# Editing a nanobody against a VapC toxin

The target was a VapC family toxin from a Bacillota bacterium, part of a type II toxin-antitoxin system. The binding site was mostly helical, with some adjoining loops, and mixed aromatic side chains with charged ones.

Target sequence: MIFVDTSALVAMADRSDYYHVPAADYLRSLTIAAGGLVITEYVLDYVLDETFTRLRLTIGHSPAAAFGNAIMTSNLYTVVNVDARIFRLAWGWFKKYDDKDFSFTDCTSFVVMKALKLEKAFTFDRHFAQAGFACCPGNDMG

Starting nanobody: QVQLQESGGGLVQPGGSLRLSCAASGTLSSLIVLGWYRQAPGKERELVASINRRELTAYAESVEGRFTISRDNVKNTLYLQMNSLKPEDTAMYYCRDLNDRSWGQGTQVTVSS

Structure prediction before any mutation:
Amino acid sequence: MIFVDTSALVAMADRSDYYHVPAADYLRSLTIAAGGLVITEYVLDYVLDETFTRLRLTIGHSPAAAFGNAIMTSNLYTVVNVDARIFRLAWGWFKKYDDKDFSFTDCTSFVVMKALKLEKAFTFDRHFAQAGFACCPGNDMG
Amino acid sequence: QVQLQESGGGLVQPGGSLRLSCAASGTLSSLIVLGWYRQAPGKERELVASINRRELTAYAESVEGRFTISRDNVKNTLYLQMNSLKPEDTAMYYCRDLNDRSWGQGTQVTVSS
């Protein structure tokens, strides 16, 4: 299993995103069992809002809605709910690492990764490395 | 982008109560997690309360049991109910989308002994 961050999903959804090609290439290189792509409900909410905004302005609403529906119905994704326990643990991270510029959404992702013992994230966000996780794809391209 | 504006601060005696408001210019329910910060003179800003879309809340130990964060998505308003106020609660109070780095003007709360 690999955790998937907002930056990777947005990059996949938007062909004009700077990271689109490396994100698509990395995803194609993976062998993923059912439920092997882990996201939180916060990651999903953010991605849906962002892709609707970007794609509506360039391509229209249909492709954005199709992308969101594909994630929500795909057997490749595990969507983790942010319950009271995850929320409180994320608050602890958020307060402890106030100097690291982590968003609260990032902190919920870090809590889930720790709970599931995930060491790798599919992300272009350097905050994941700052939190002690491996960022994939590797920074071989620049 | 949703803009947030604080109000409801003022001068209050120890033991008193105030309710702060945070009015949103857009749809408050589009924001995943919201919070109240405070900054006392000569201190760093401190996160005192947060609330998510499902109304799950968290509080700093210094205010737990005395402060209550709530949201009203119909009125597009975030609230902080402050009870049993102490002089130590004197600060400029800010509401914020915890995923955003911008700060508003804040609203002053002064608890005079």
């Amino acid at each position: 299993m690999i955790f998937v961050d907002t930056s990777a999903l947005v990059a996949m959804a938007d062909r004009s995103d700077y990271y689109h090609v490396p994100a698509a290439d990395y995803l194609r290189s993976l062998t993923i069992a059912a439920g092997g792509l882990v996201i939180t409900e916060y990651v999903l909410d953010y991605v849906l809002d962002e892709t609707f905004t970007r794609l509506r302005l360039t391509i229209g609403h249909s492709p954005a809605a199709a992308f969101g529906n594909a994630i929500m119905t795909s057997n490749l994704y595990t969507v983790v709910n942010v319950d009271a326990r995850i929320f409180r643990l994320a608050w602890g991270w958020f307060k402890k690492y106030d100097d690291k510029d982590f968003s609260f959404t990032d902190c919920t992702s870090f809590v889930v990764m720790k709970a599931l013992k995930l060491e790798k994230a599919f992300t272009f966000d350097r905050h994941f490395a700052q939190a002690g996780f491996a960022c994939c794809p590797g920074n071989d391209m620049g | 982008q949703v803009q947030l504006q604080e109000s409801g601060g003022g001068l209050v005696q120890p033991g008193g109560s105030l309710r702060l408001s945070c009015a949103a210019s857009g749809t408050l329910s589009s924001l995943i997690v919201l919070g109240w910060y405070r900054q006392a003179p000569g201190k760093e800003r401190e996160l005192v309360a947060s609330i998510n879309r499902r109304e799950l809340t968290a509080y700093a130990e210094s205010v737990e049991g005395r402060f209550t964060i709530s949201r009203d998505n119909v009125k597009n308003t975030l609230y902080l109910q402050m009870n049993s106020l102490k002089p130590e609660d004197t600060a400029m109070y800010y509401c914020r989308d915890l995923n955003d780095r911008s700060w508003g003007q804040g609203t002053q709360v002064t608890v005079s002994s």

Residues are numbered sequentially along each chain, not by an antibody scheme. All structures and binding outcomes here were computed, and none was measured. Each variant was built on the baseline, meaning the best design up to that point, and compared with it.

1. The edit p.Arg101Lys changed a CDR3 arginine that formed a salt bridge with the target's Asp101 and hydrogen-bonded to the target backbone there and at Phe102. When it was introduced into the baseline, predicted binding was essentially unchanged, and the baseline stayed. The variant had no reliable pose, so whether lysine's positive charge preserved the bridge was unclear.

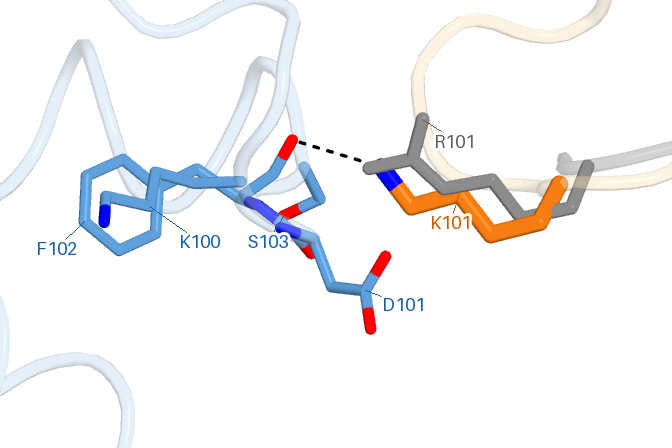
The edit p.Arg101Lys near Asp101 and Phe102, with the old side chain gray, the new one orange and target residues blue. Only one of the repeated predictions is pictured each time, with dashes for its possible hydrogen bonds; the text counts only contacts that most of the models share.

2. In p.Ser30Leu/p.Arg54Asn, the CDR1 serine had only grazed the target's Asp49, while the CDR2 arginine had formed a salt bridge with its Glu41. In silico, affinity declined relative to the baseline. The variant could not be placed with confidence. Neutral asparagine cannot form a salt bridge, a plausible cost, though the leucine may also have contributed.

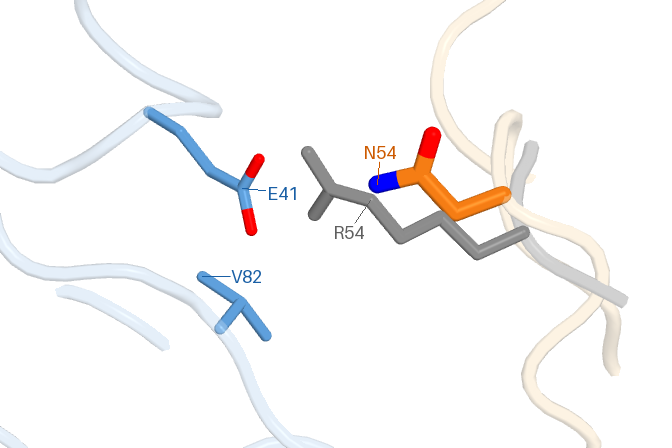
The edit p.Arg54Asn beside the target's Glu41 and Val82.

3. The pair p.Leu98Met/p.Asn99Val altered CDR3. Leu98 had rested on the target's Phe94 and Phe104, and Asn99 had touched its Ser103 and hydrogen-bonded to Thr105 and the backbone of Phe104 and Thr105. Per the model, binding moved downward. The pose was uncertain, but valine lacks asparagine's hydrogen-bonding amide, and flexible methionine may have fitted the rings less well.

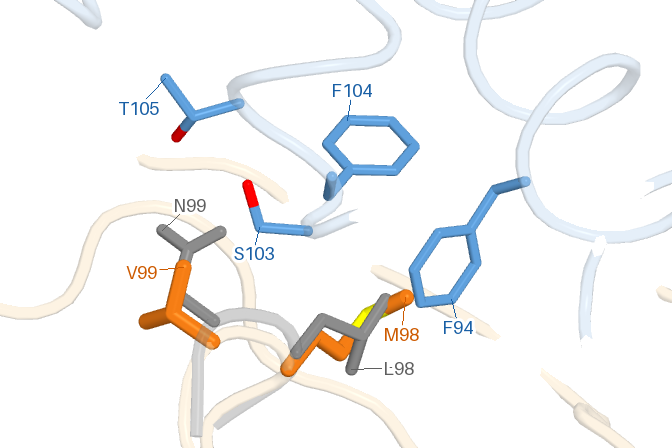
The p.Leu98Met/p.Asn99Val variant laid onto the earlier design's pose, with the target's Phe94, Ser103, Phe104 and Thr105.

4. The single edit p.Leu98Phe replaced the same leucine, which lay against the target's Phe94 and Phe104. Compared with the baseline, it was predicted to reduce affinity. No dependable pose emerged. Both side chains are hydrophobic, so shape probably mattered here more than greasiness.

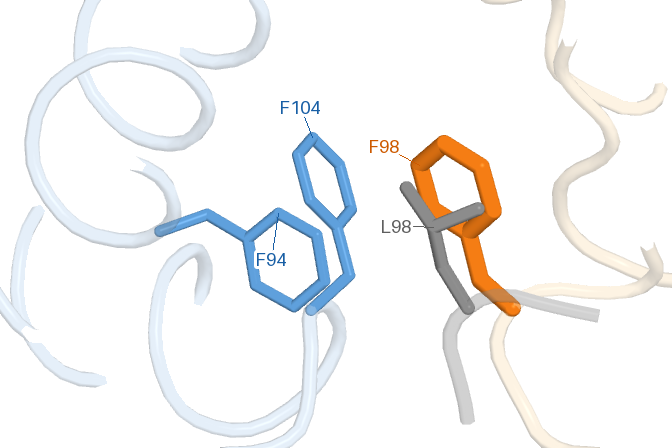
The edit p.Leu98Phe beside the target's Phe94 and Phe104.

5. In p.Val33Tyr/p.Thr57Val, the CDR1 valine had nestled against the target's Phe87 and Phe104, and the CDR2 threonine had just brushed Phe87. As a result of these edits, computed affinity decreased. The binding geometry was unresolved. Tyrosine may have been too bulky for the valine's space, although neither edit was tried alone.

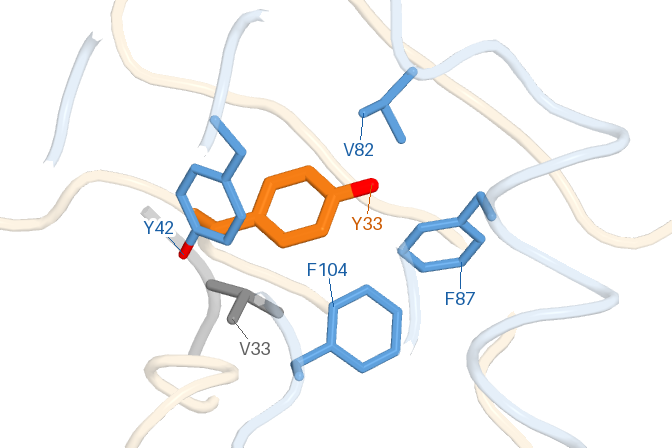
The edit p.Val33Tyr among the target's Tyr42, Phe87 and Phe104.

6. The pair p.Asn52Ile/p.Arg53His changed CDR2. Asn52 had hydrogen-bonded to the target's Tyr42 and touched Phe87, while Arg53 had formed salt bridges with its Asp45 and Asp49. Scoring the variant suggested poorer binding, and its pose was unreliable. Isoleucine has no polar group and histidine is mostly uncharged at neutral pH, so either could have cost a polar contact.

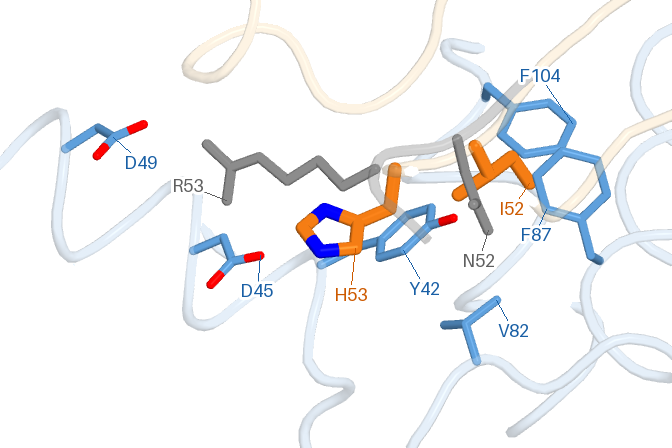
The p.Asn52Ile/p.Arg53His variant laid onto the earlier design's pose, with the target's Tyr42, Asp45, Asp49 and Phe87.

7. The edits p.Glu55Arg/p.Asp100Ser replaced acidic residues in CDR2 and CDR3, neither of which had steady contact with the target. When they were introduced, predicted binding improved, and this variant became the baseline. The new residues made no lasting contact either. Elsewhere, the binder's Leu98 gained a backbone-to-backbone hydrogen bond with the target's Phe104, while Arg53 lost its bridge to the target's Asp49. The contacts gave no clear explanation, though a more positive binder may have suited the site's acidic residues.

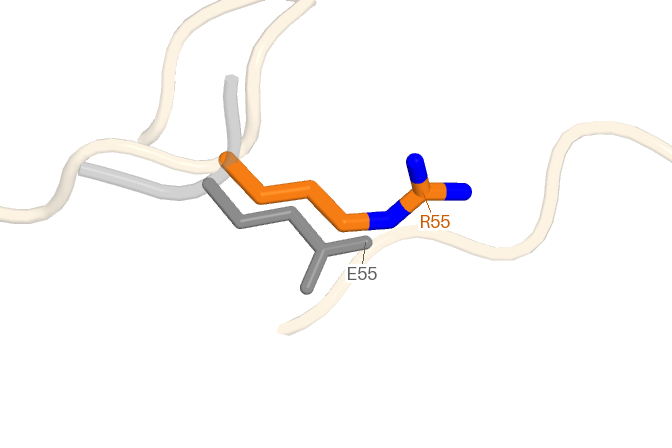
The edit p.Glu55Arg, with no target residue close enough to be drawn.

8. In p.Leu28Met/p.Asn52Asp, the CDR1 leucine had no steady contact, while Asn52 had hydrogen-bonded to the target's Tyr42 and touched Phe87. In silico, affinity improved greatly, making this the new baseline. Met28 only skimmed the target's Asp49, and Asp52 kept the Tyr42 bond. The binder's Arg53 switched from the target's Asp45 to Asp49, Arg54 picked up Asp45, and framework Leu47 lost contact with the target's Phe94 and Lys95. Aspartate may have been a better acceptor for the tyrosine hydroxyl, but the credit could not be divided between the edits.

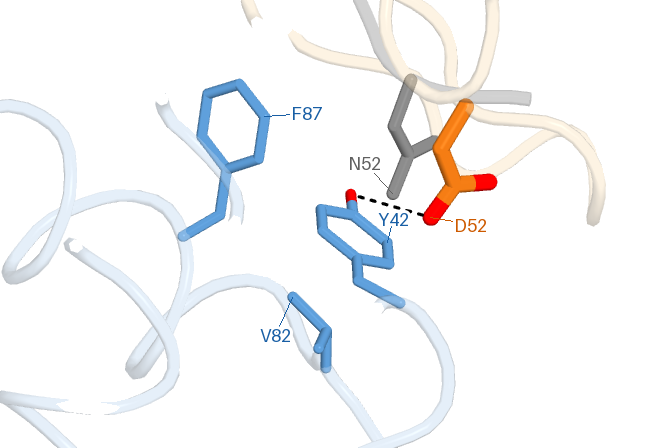
The edit p.Asn52Asp beside the target's Tyr42, Val82 and Phe87.

9. The pair p.Ile32Trp/p.Val33Leu enlarged neighboring CDR1 residues. Ile32 had sat against the target's Tyr42, Asp45 and Tyr46, and Val33 against its Tyr42, Phe87 and Phe104. Per the model, binding moved sharply downward, with no trustworthy pose. Crowding was a reasonable guess, since both variants that enlarged position 33 fared worse, though each carried a second edit.

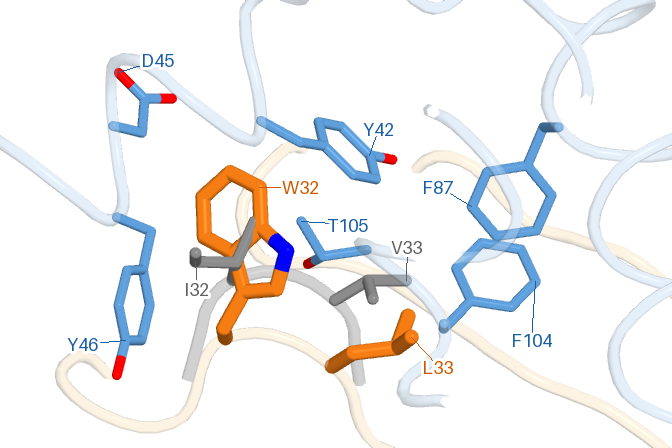
The edits p.Ile32Trp/p.Val33Leu near the target's Tyr42, Tyr46, Phe87 and Phe104.

10. In p.Ser29Ala/p.Leu98Ile, the CDR1 serine had touched the target's Tyr46 and hydrogen-bonded to Glu50. Leu98 had contacted the target's Phe94 and Phe104, with a backbone bond to the latter. The pair was predicted to reduce affinity substantially. Ala29 kept only the Tyr46 contact, and Ile98 touched the target's Trp91 as well as both phenylalanines but lost the backbone bond. The binder's Ile32, Asn99 and Arg101 also shed some packing, though Arg101 gained a bond to the target's Phe94 backbone. The lost hydrogen bonds may have outweighed the gains, with isoleucine's branch near the backbone perhaps shifting CDR3.

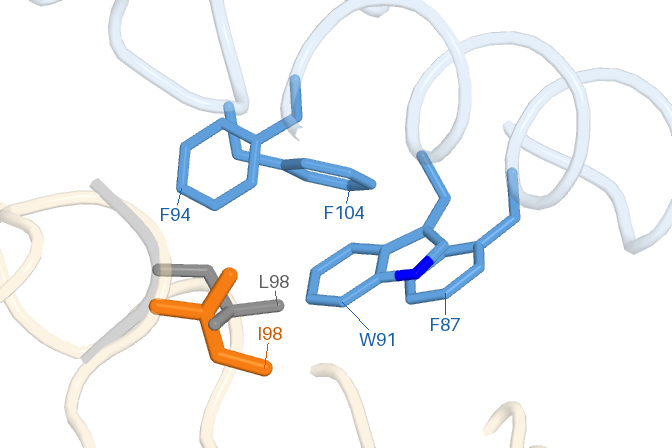
The edit p.Leu98Ile among the target's Phe87, Trp91, Phe94 and Phe104.

11. The edits p.Asp52Leu/p.Arg96Leu replaced the aspartate bonded to the target's Tyr42 and a CDR3 arginine that leaned on the target's Phe94. As a result, computed affinity decreased steeply. The model settled on no convincing arrangement. Leucine's side chain cannot hydrogen-bond to Tyr42, and losing the arginine may have added to the cost.

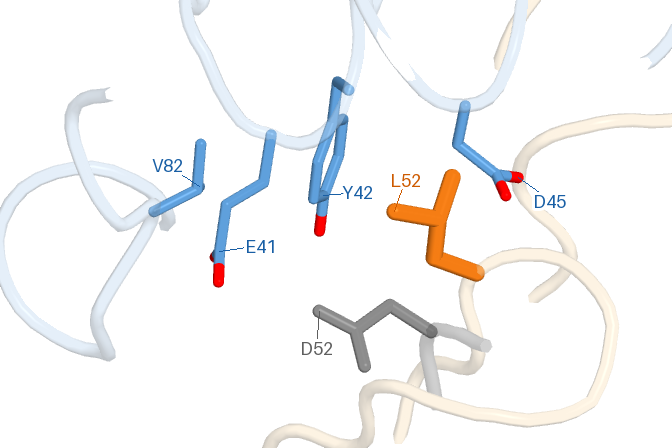
The edit p.Asp52Leu near the target's Glu41, Tyr42, Asp45 and Val82.

12. The pair p.Asp52Leu/p.Arg96Ser changed the same partners of the target's Tyr42 and Phe94, this time with a small polar residue at 96. Scoring it suggested much poorer binding, again without a firm pose. The repeat was consistent with a need for polarity at 52, but both variants also removed Arg96, so the causes remained entangled.

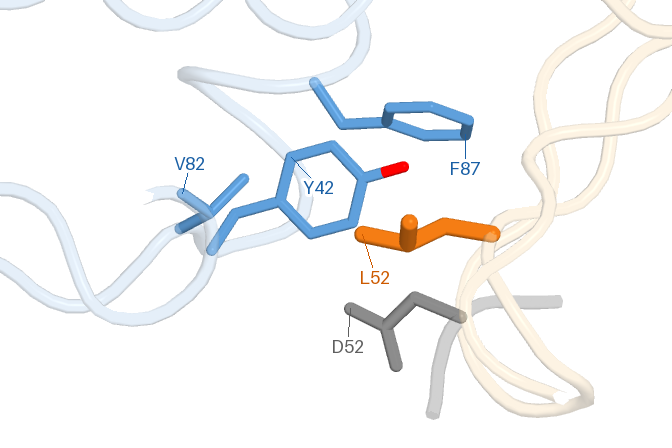
The edit p.Asp52Leu near the target's Tyr42, Val82 and Phe87.

13. The edit p.Ser50Ala removed the hydroxyl from a CDR2 serine lying against the target's Phe87. When it was introduced, predicted binding improved, and the variant became the baseline. Ala50 touched both Phe87 and Trp91, and the binder's Leu47 regained the target's Phe94 and Lys95. The bridge to the target's Asp45 passed from Arg54 back to Arg53, and Arg54 and Arg101 lost some packing. A methyl group probably suited these aromatic rings better than a hydroxyl with no hydrogen-bond partner on the target.

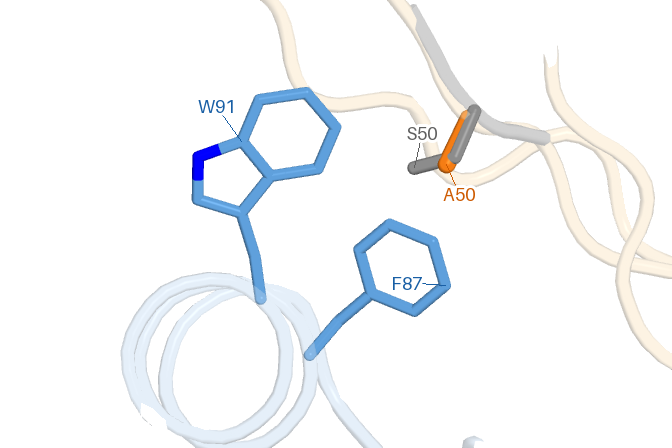
The edit p.Ser50Ala beside the target's Phe87 and Trp91, with the old binder laid onto the new pose.

14. The edit p.Thr57Arg replaced the CDR2 threonine that brushed the target's Phe87. In silico, affinity was on par with the baseline, which was retained. Arg57 likewise only grazed Phe87, suggesting a peripheral position. The binder's Arg54 gained contacts with the target's Glu41 and Asp45, and Tyr59 a backbone hydrogen bond to the target's Arg88, without evident benefit.

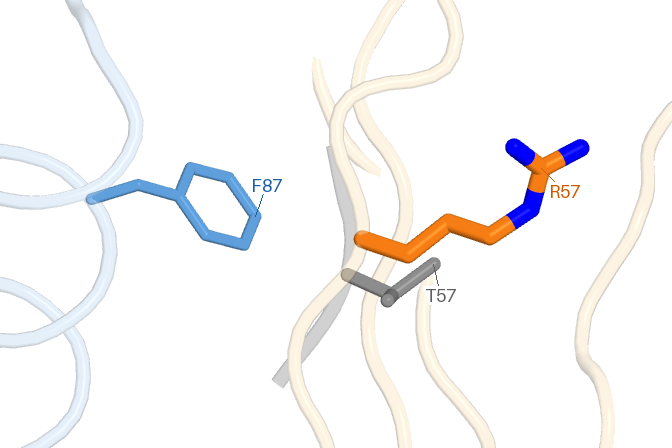
The edit p.Thr57Arg beside the target's Phe87.

15. The edit p.Leu56Pro changed a CDR2 leucine that covered the target's Asp83, Ala84 and Phe87. Per the model, binding moved downward. Pro56 still touched Ala84 and Phe87 but no longer reached Asp83. Its shorter reach, or its constraint on the loop backbone, probably accounted for the decline.

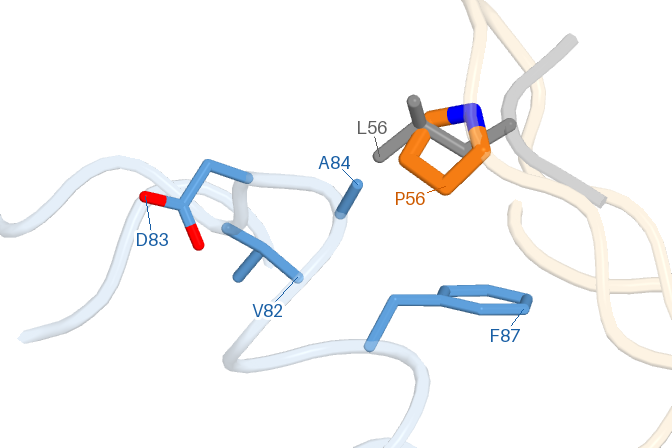
The edit p.Leu56Pro near the target's Val82, Asp83, Ala84 and Phe87.

The best design overall was variant 13, carrying p.Leu28Met/p.Ser50Ala/p.Asn52Asp/p.Glu55Arg/p.Asp100Ser. It was predicted to bind far better than the starting nanobody, and its interface was modelled with confidence.

Final nanobody: QVQLQESGGGLVQPGGSLRLSCAASGTMSSLIVLGWYRQAPGKERELVAAIDRRRLTAYAESVEGRFTISRDNVKNTLYLQMNSLKPEDTAMYYCRDLNSRSWGQGTQVTVSS

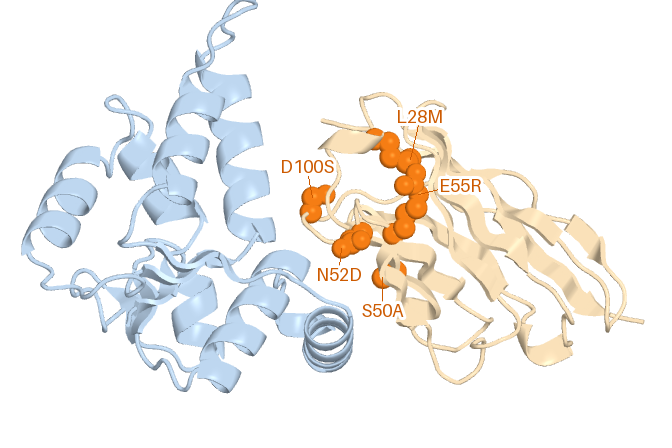
The final complex, with the target pale blue, the binder pale orange and side chains that differ from the start as orange spheres.

Against this target, the predictions favored modestly sized nonpolar side chains on the aromatic surface. Binder Ile32 and Val33 met the target's Tyr42, Tyr46, Phe87 and Phe104, while Leu47, Ala50, Leu56 and Ala58 covered the patch around its Phe87 and Trp91. Leucine was preferred at binder position 98, against the target's Phe94 and Phe104.

The favored polar contacts were binder Asp52 to the target's Tyr42, Arg53 and Arg54 to its acidic Glu41, Asp45 and Asp49, Asn99 to its Thr105 and nearby backbone, and Arg101 to its Asp101. Lysine at binder position 101 and arginine at 57 appeared tolerated.

The clearest things to avoid were phenylalanine at binder position 98 and proline at 56, each tried alone. With less certainty, because the edits came in pairs, the predictions also disfavored extra bulk at 32 and 33, hydrophobic residues at 52 and 99, losing the hydroxyl at 29, and giving up the arginines at 53, 54 and 96.